The target is [Ribosomal protein bS18]-alanine N-acetyltransferase from unclassified Acidobacteriota.

Target sequence: MGRDDVTHGIRLATATDVGAILELEHSSPAAAHWKQADYERAITQPERLVLVAERQSKLVGFLVASTATAEWELENIAVSAMAKRQGIGRTLLLALIDSARKAKATEIRQEIRASNTAAQKLGLSLGFLDEGRRPNYYQNPTEDALLFKYLPSKG

Starting minibinder sequence: GKILRKILKILYNIITPLRKRLIKLQGRVEKNGDGEDTAADEIEIAIIKAILKPIDKAYRKIYRKVDIPPRN

Folding the sequences together gives this model.
């Protein structure tokens, strides 16, 4: 009961979710902005994990992760602005961490814009570790990436 | 491109069964392996990890070039 409540409303994406994913990411300036075909491909690939968060039958968040190797990478994440104070980003990341533990992944990596302090604080609160920075990694605007890593086996 | 995606598929097909074997062995060692010599399992684990390390690295490098959209 309690553990299921932490990831309530999280499920695997299907092809019918792509429209809602695109709408959500277009409304999120912090998200990487992908083409429709990129989401369609990610959903069908066994080496990727695409999760969606639903509240009241509406998609309020999603993430995409690469899972082919022991070292997982969070590739894209977005949460509806209307739902940000509802802990949707935290719920999505907890579901990803749970999946990584079950798969015996050794780490989850994430790159975050230096200006995105909300995402940084969220990751730190969940146990992601600061691993450094890549200067001028992002464009439009030019900006450093902060590097984070979560170690599922450490806990 | 197309050649790099074929390489990714080959690497994925190598990684997957080794990862499955590794997880099985790790689970056996975690249960203290009373019915089996844990020293042998630990040696096999080390060998599989050594094989996977360069393959995983190659996979991730190629993957970023062909399957993740460019970052802005």
């Amino acid at each position: 009961m309690g553990r299921d409540d932490v990831t309530h409303g999280i499920r695997l994406a299907t092809a019918t979710d792509v429209g809602a994913i695109l709408e959500l990411e277009h409304s999120s300036p912090a998200a990487a902005h992908w083409k429709q075909a990129d989401y369609e491909r990610a959903i069908t690939q066994p080496e990727r994990l695409v999760l969606v968060a639903e509240r009241q039958s509406k998609l309020v968040g999603f993430l995409v992760a690469s899972t082919a190797t022991a070292e997982w990478e969070l590739e894209n994440i977005a949460v509806s602005a209307m739902a940000k104070r509802q802990g949707i980003g935290r719920t999505l990341l907890l579901a990803l961490i749970d999946s990584a533990r079950k798969a015996k992944a050794t780490e989850i990596r994430q790159e975050i814009r230096a200006s995105n302090t909300a995402a940084q604080k969220l990751g730190l609160s969940l146990g992601f570790l600061d691993e450094g920075r890549r200067p001028n990694y992002y464009q439009n605007p030019t900006e450093d990436a902060l590097l984070f890593k979560y170690l599922p086996s450490k806990g | 491109g197309k050649i790099l995606r074929k390489i990714l598929k080959i690497l994925y097909n190598i990684i997957t069964p080794l990862r499955k074997r590794l997880i099985k062995l790790q689970g056996r060692v975690e249960k203290n392996g009373d019915g089996e010599d844990t020293a042998a399992d630990e040696i096999e684990i080390a060998i599989i990890k050594a094989i996977l390390k360069p393959i995983d690295k190659a996979y991730r490098k190629i993957y970023r070039k062909v399957d993740i959209p460019p970052r802005n």

Every structure and every effect on binding described here comes from computation rather than experiment.

## Step 1: Positions 12, 48, 60 and 68

Where Tyr12 to Phe, Ile48 to Leu, Arg60 to Lys and Ile68 to Arg are made, the binder's predicted affinity climbs. Phe12, in the first helix, adds the target's Pro46 to its contacts with Glu47 and Ala68. In the second helix, Leu48 makes no lasting contact, while Lys60 moves a salt bridge from the target's Glu71 to Glu73 and escapes the like charge of Arg109. Arg68, in the binder's tail, also pairs with Glu73. Better charge matching may explain the gain, although no mutation is isolated. This design becomes the incumbent, the base for further mutations.

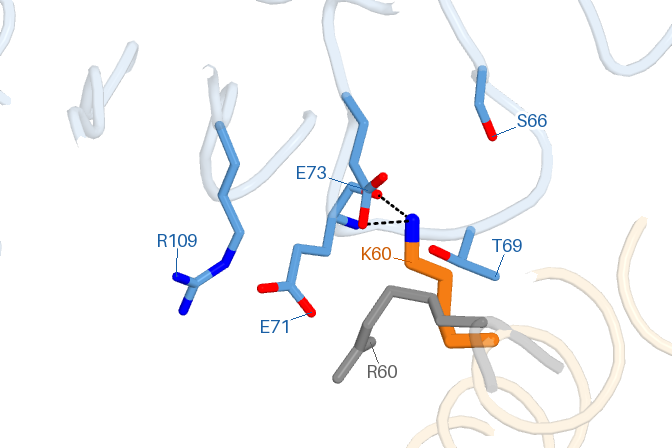
Arg60 to Lys, with the old side chain gray, the new one orange, and target residues including Glu71, Glu73 and Arg109 blue. In every panel, a dashed line is a polar contact in that particular model; a bond that most other predictions lack is treated as absent in the text.

## Step 2: Positions 23 and 59

Ile23 to Phe and Tyr59 to Ile are tried; modelled binding drops sharply. In the incumbent, Ile23 rests against the target's Ala103 and Lys104, and Tyr59 against its Ala68 and Thr69. The variant cannot be placed reliably on the target, so crowding by Phe23 and loss of the Tyr59 ring remain only possible causes.

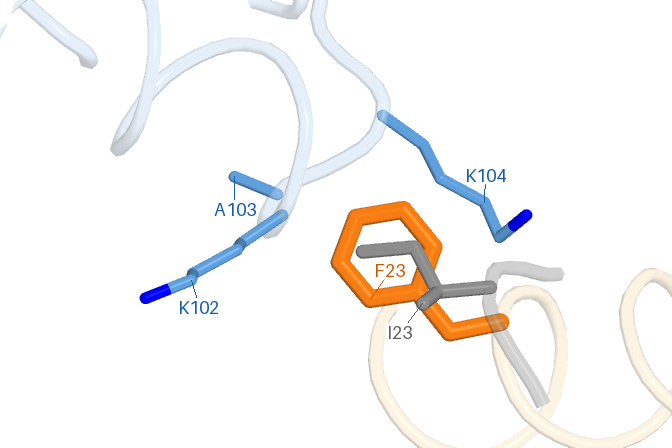
Ile23 to Phe beside the target's Lys102, Ala103 and Lys104.

## Step 3: Positions 23, 26, 30 and 63

Predicted affinity following Ile23 to Val, Gln26 to Asn, Glu30 to Asp and Tyr63 to Gln decreases greatly relative to the incumbent. The shorter Asn26 and Asp30 no longer hold the target's Lys104, which costs a salt bridge. Gln63 forms a hydrogen bond with the target's Ser66 but forfeits those tyrosine makes with Arg48 and Glu75. Lost reach on both helices is a likely explanation.

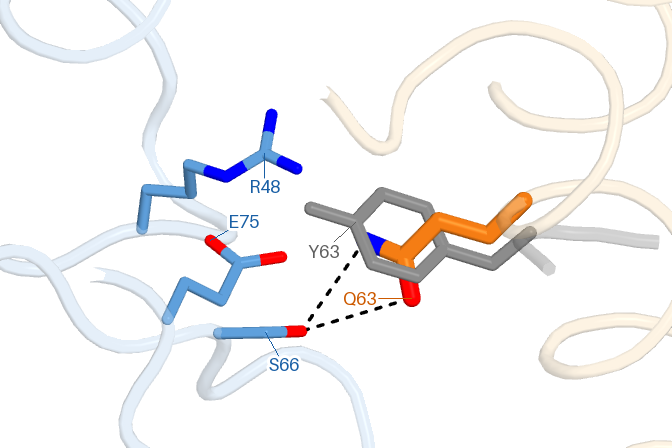
Tyr63 to Gln with the target's Arg48, Ser66 and Glu75.

## Step 4: Positions 15 and 56

Where Ile15 to Ser and Asp56 to Trp are made, computed affinity is roughly preserved. Ile15 only grazes the target, so serine has little contact to lose. Trp56 lies against the target's Thr69 and Ala70, giving up aspartate's hydrogen bond to the Ala70 backbone. Polar contacts gained and lost elsewhere may cancel, and the incumbent stays.

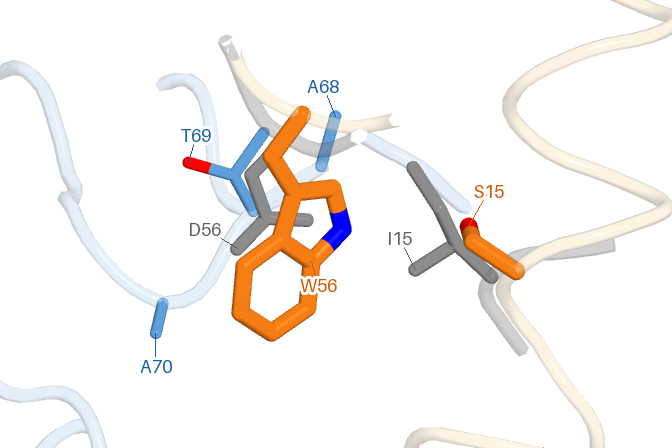
Asp56 to Trp and Ile15 to Ser near the target's Ala68, Thr69 and Ala70.

## Step 5: Positions 68 and 71

Arg68 to Ser and Arg71 to Thr are tried; binding drops, according to the model. Ser68 loses the salt bridge to the target's Glu73, while Thr71 touches the target's Tyr137 but cannot pair with Glu73 or Glu111. This acidic patch appears to favor long, positively charged side chains in the binder's tail.

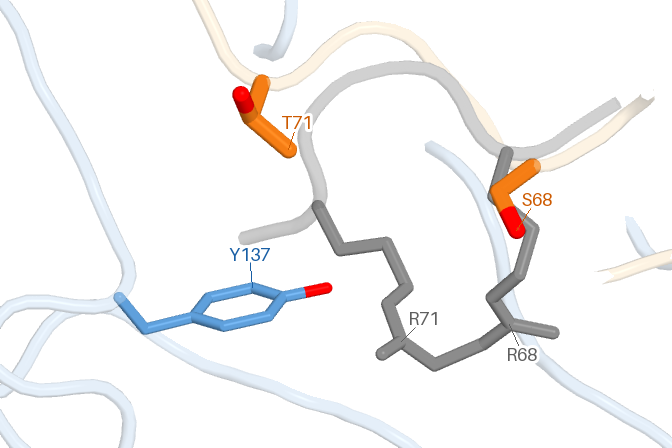
Arg71 to Thr and Arg68 to Ser with the target's Tyr137, the old binder overlaid on the new pose.

## Step 6: Positions 12 and 56

Following Phe12 to Leu and Asp56 to Phe, expected affinity falls far below the incumbent's. Leu12 keeps the target's Glu47 but loses Pro46 and Ala68. Phe56 meets the target's Thr69 and Ala70, as tryptophan does without evident harm in step 4. Suspicion therefore falls on position 12, where a flat ring may span a surface that leucine cannot.

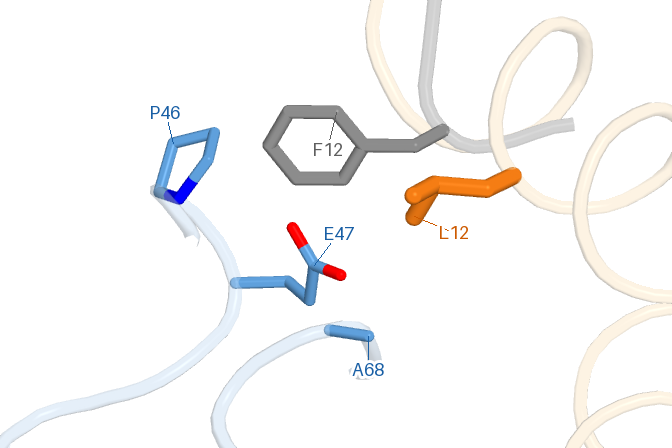
Phe12 to Leu with the target's Pro46, Glu47 and Ala68.

## Step 7: Positions 12, 60, 68 and 69

Where Phe12 to Arg, Lys60 to Arg, Arg68 to Lys and Pro69 to Ile are made, predicted affinity declines. Arg12 pairs with the target's Glu47 but abandons Pro46 and Ala68, and Arg60 again approaches the target's Arg109. Lys68 bridges the target's Glu73 and Glu111, and Ile69 retains its Trp34 but not Asp38. The new salt bridges apparently fail to offset lost packing and renewed repulsion.

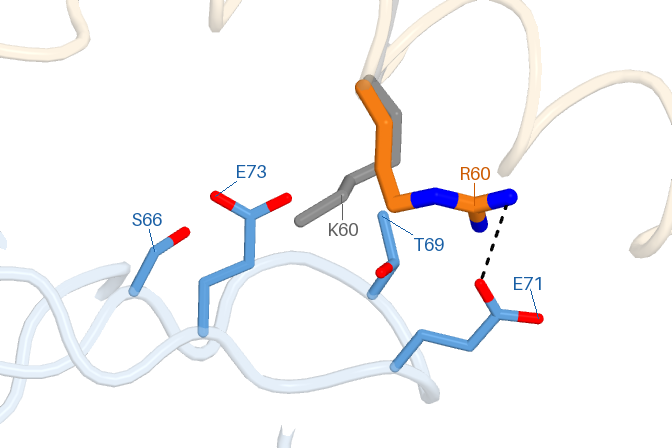
Lys60 to Arg with the target's Ser66, Thr69, Glu71 and Glu73.

## Step 8: Positions 23 and 56

Ile23 to Val and Asp56 to Ser are tried; modelled binding rises, and both mutations enter the incumbent. Val23 still touches the target's Lys104 and Ser56 its Thr69, although their contacts with Ala103 and Ala70 lapse. Elsewhere, the binder's Asp67 and Arg68 gain salt bridges to the target's Arg48 and Glu111, while Arg71 loses its link to Glu73. Removing a negative charge near an acidic surface may help. Val23 also appears in step 3, so it probably does not explain that decline by itself.

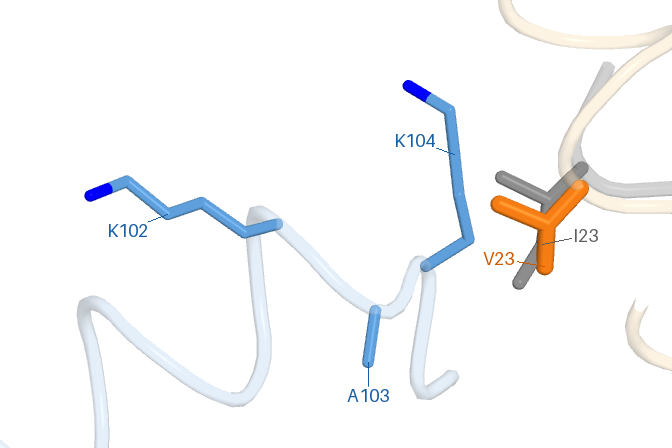
Ile23 to Val beside the target's Lys102, Ala103 and Lys104.

## Step 9: Positions 15 and 71

Computed affinity following Ile15 to Val and Arg71 to Gln decreases steeply, with the incumbent as reference. Position 15 stays at the fringe of the interface. Gln71, however, lies against the target's Glu75, whereas arginine rests on Tyr137 and Tyr138 and hydrogen bonds to the former. Leaving these target tyrosines is the likelier cause, since aromatic rings pair well with arginine's flat, charged tip.

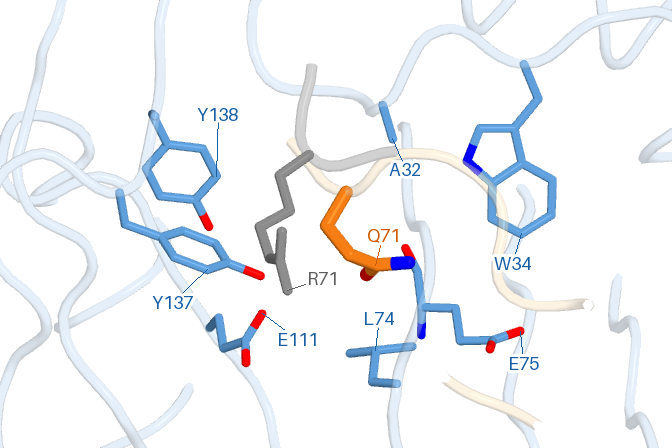
Arg71 to Gln among target residues including Glu75, Glu111, Tyr137 and Tyr138.

## Step 10: Positions 59, 64, 67 and 71

Where Tyr59 to Gln, Arg64 to Gly, Asp67 to Ile and Arg71 to Lys are made, predicted affinity plunges. No dependable complex emerges, so the new contacts are unknown. The mutations remove the Tyr59 ring and the charges through which Arg64 and Asp67 engage the target's Glu73 and Arg48. Glycine may also loosen the helix, and lysine may suit the target's tyrosines less well.

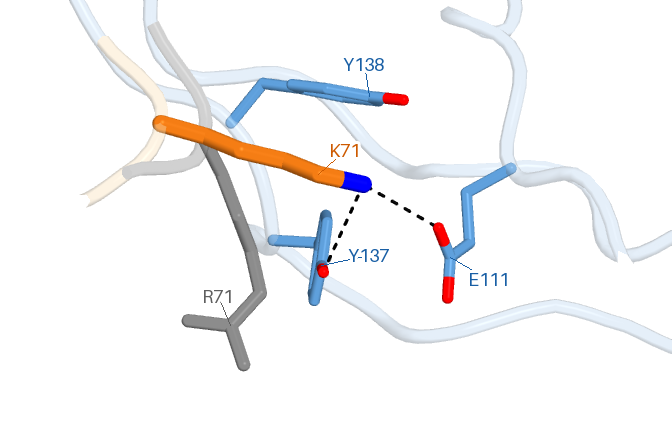
Arg71 to Lys with the target's Glu111, Tyr137 and Tyr138.

## Step 11: Positions 12, 19, 60 and 69

Phe12 to Leu, Arg19 to Thr, Lys60 to Arg and Pro69 to Val are tried; binding drops heavily in the model. In the incumbent, Arg19 spans the target's Thr69, Ala70 and Ala103 backbone, and Pro69 sits against its Trp34 and Glu75. The variant's placement is too uncertain to reveal a cause, although Leu12 and Arg60 each feature in an earlier decline.

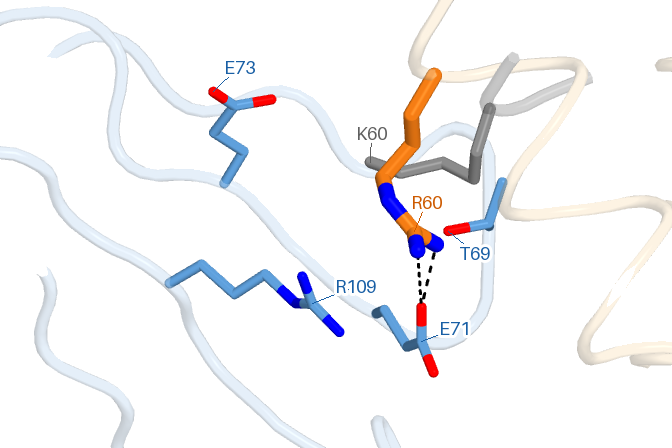
Lys60 to Arg with the target's Thr69, Glu71, Glu73 and Arg109.

## Step 12: Positions 1 and 16

Following Gly1 to Asn and Thr16 to Ala, predicted affinity increases over the incumbent's, and both mutations are carried forward. Neither position holds the target before or after, so the contacts do not explain the gain. Alanine favors helices more than threonine does and might steady the first helix, but its effect is not separated from that of Asn1.

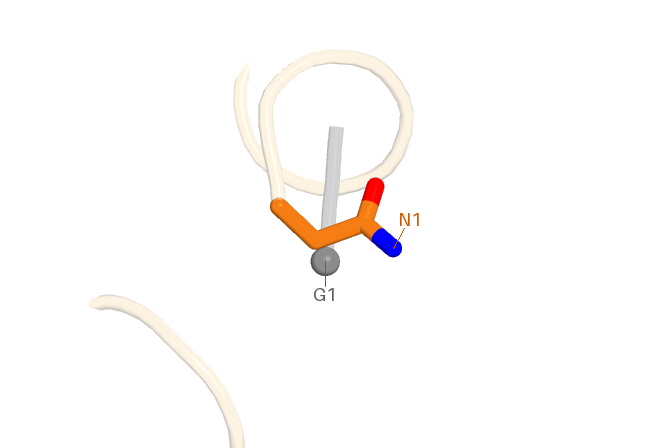
Gly1 to Asn, with no target residue near enough to draw.

## Step 13: Positions 56 and 72

Where Ser56 to Lys and Asn72 to Arg are made, expected affinity falls sharply. Lys56 gains a salt bridge to the target's Glu71, but the neighboring binder residue Lys60 loses its packing against the target's Glu73. Arg72, like asparagine, only brushes the target, yet brings positive charge near its Arg113. Repulsion at either site is possible, though the contacts scarcely account for so large a loss.

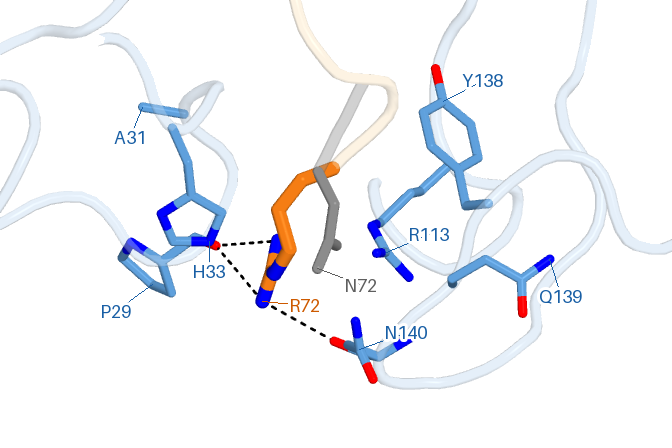
Asn72 to Arg among target residues including Ala31, Arg113, Tyr138 and Gln139.

## Step 14: Positions 12 and 59

Phe12 to Tyr and Tyr59 to Arg are tried; computed binding drops. Tyr12 touches the same target residues as phenylalanine. Arg59 keeps the target's Ala68 but loses Thr69, and the binder's Lys60 no longer nestles against the target's Thr69 and Glu73. The ring at position 59 may thus help seat this stretch of helix.

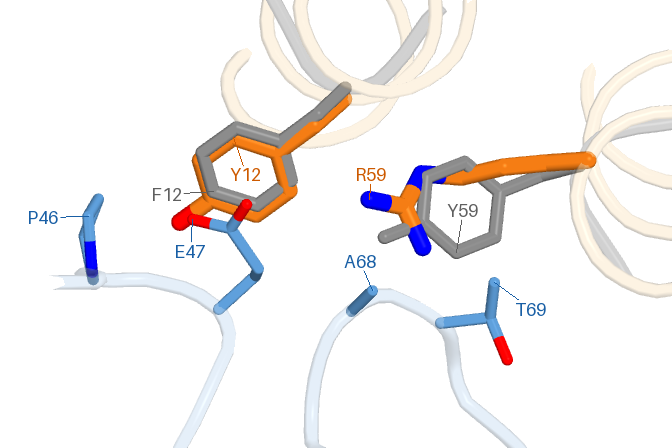
Phe12 to Tyr and Tyr59 to Arg with the target's Pro46, Glu47, Ala68 and Thr69.

## Step 15: Positions 63 and 71

Modelled affinity following Tyr63 to His and Arg71 to Leu decreases against the incumbent. His63 preserves the hydrogen bond to the target's Glu75 but not the packing across Ser66, Glu73 and Glu75. Leu71 stays on the target's Tyr137 and Tyr138 but cannot pair with Glu111. Each replacement seems to supply only part of the original chemistry.

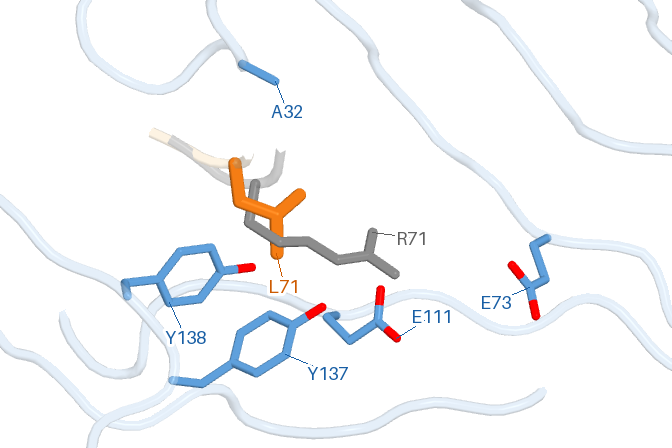
Arg71 to Leu among target residues including Glu111, Tyr137 and Tyr138.

## Step 16: Positions 15 and 23

Where Ile15 to Leu and Val23 to Gln are made, predicted affinity declines. Leu15 remains peripheral. Gln23 forms a hydrogen bond to the backbone of the target's Ala103, while the binder's Arg19 loses its own bond there and its contact with the target's Ala70. Glutamine may therefore displace a useful interaction.

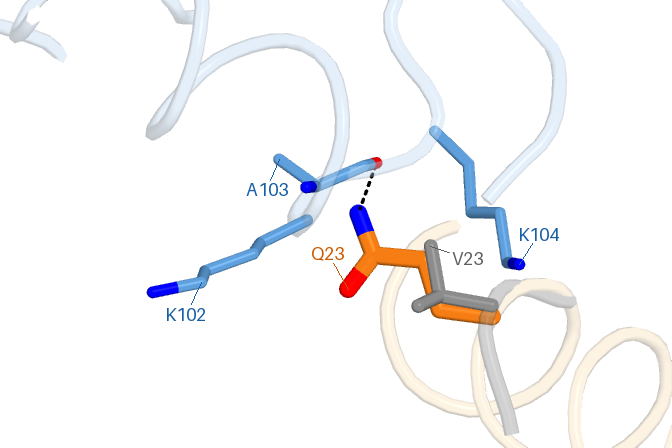
Val23 to Gln beside the target's Lys102, Ala103 and Lys104.

## What the predictions favor

The best design is the incumbent from step 12, which combines the mutations of steps 1, 8 and 12. It is modelled with confidence and predicted to bind far better than the starting design.

Final sequence: NKILRKILKILFNIIAPLRKRLVKLQGRVEKNGDGEDTAADEIEIAILKAILKPISKAYKKIYRKVDRPPRN

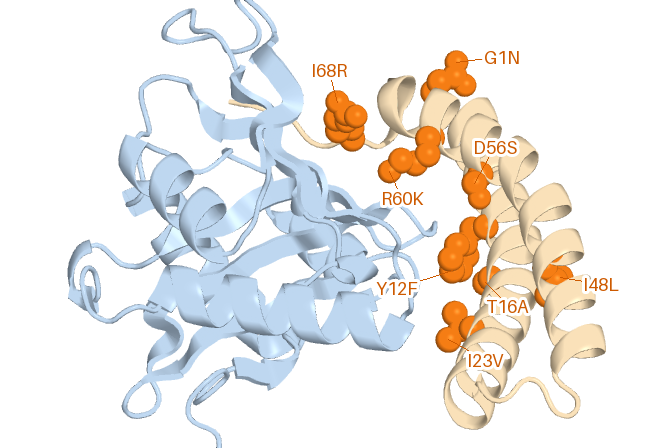
The final complex, with the target pale blue, the binder pale orange, and side chains that differ from the start as orange spheres.

Because mutations are always made in groups, preferences at single positions are inferences. The predictions favor aromatic rings on the binder: Phe12 against the target's Pro46, Glu47 and Ala68, Tyr59 against its Ala68 and Thr69, and Tyr63 against its Ser66 and Glu75. They also favor positive charge from Lys60, Arg64, Arg68 and Arg71 facing the target's Glu73 and Glu111, with Arg71 also covering the target's Tyr137 and Tyr138.

Around this core, the favored binder keeps Glu30 and Asp67 opposite the target's Lys104 and Arg48, a long Arg19 reaching its Ala103, Pro69 beside its Trp34, and small, uncharged residues at positions 23 and 56. The predictions argue against shrinking or removing the rings, replacing Arg71, restoring arginine at position 60, or adding positive charge indiscriminately, since a new salt bridge need not repay the packing lost with it.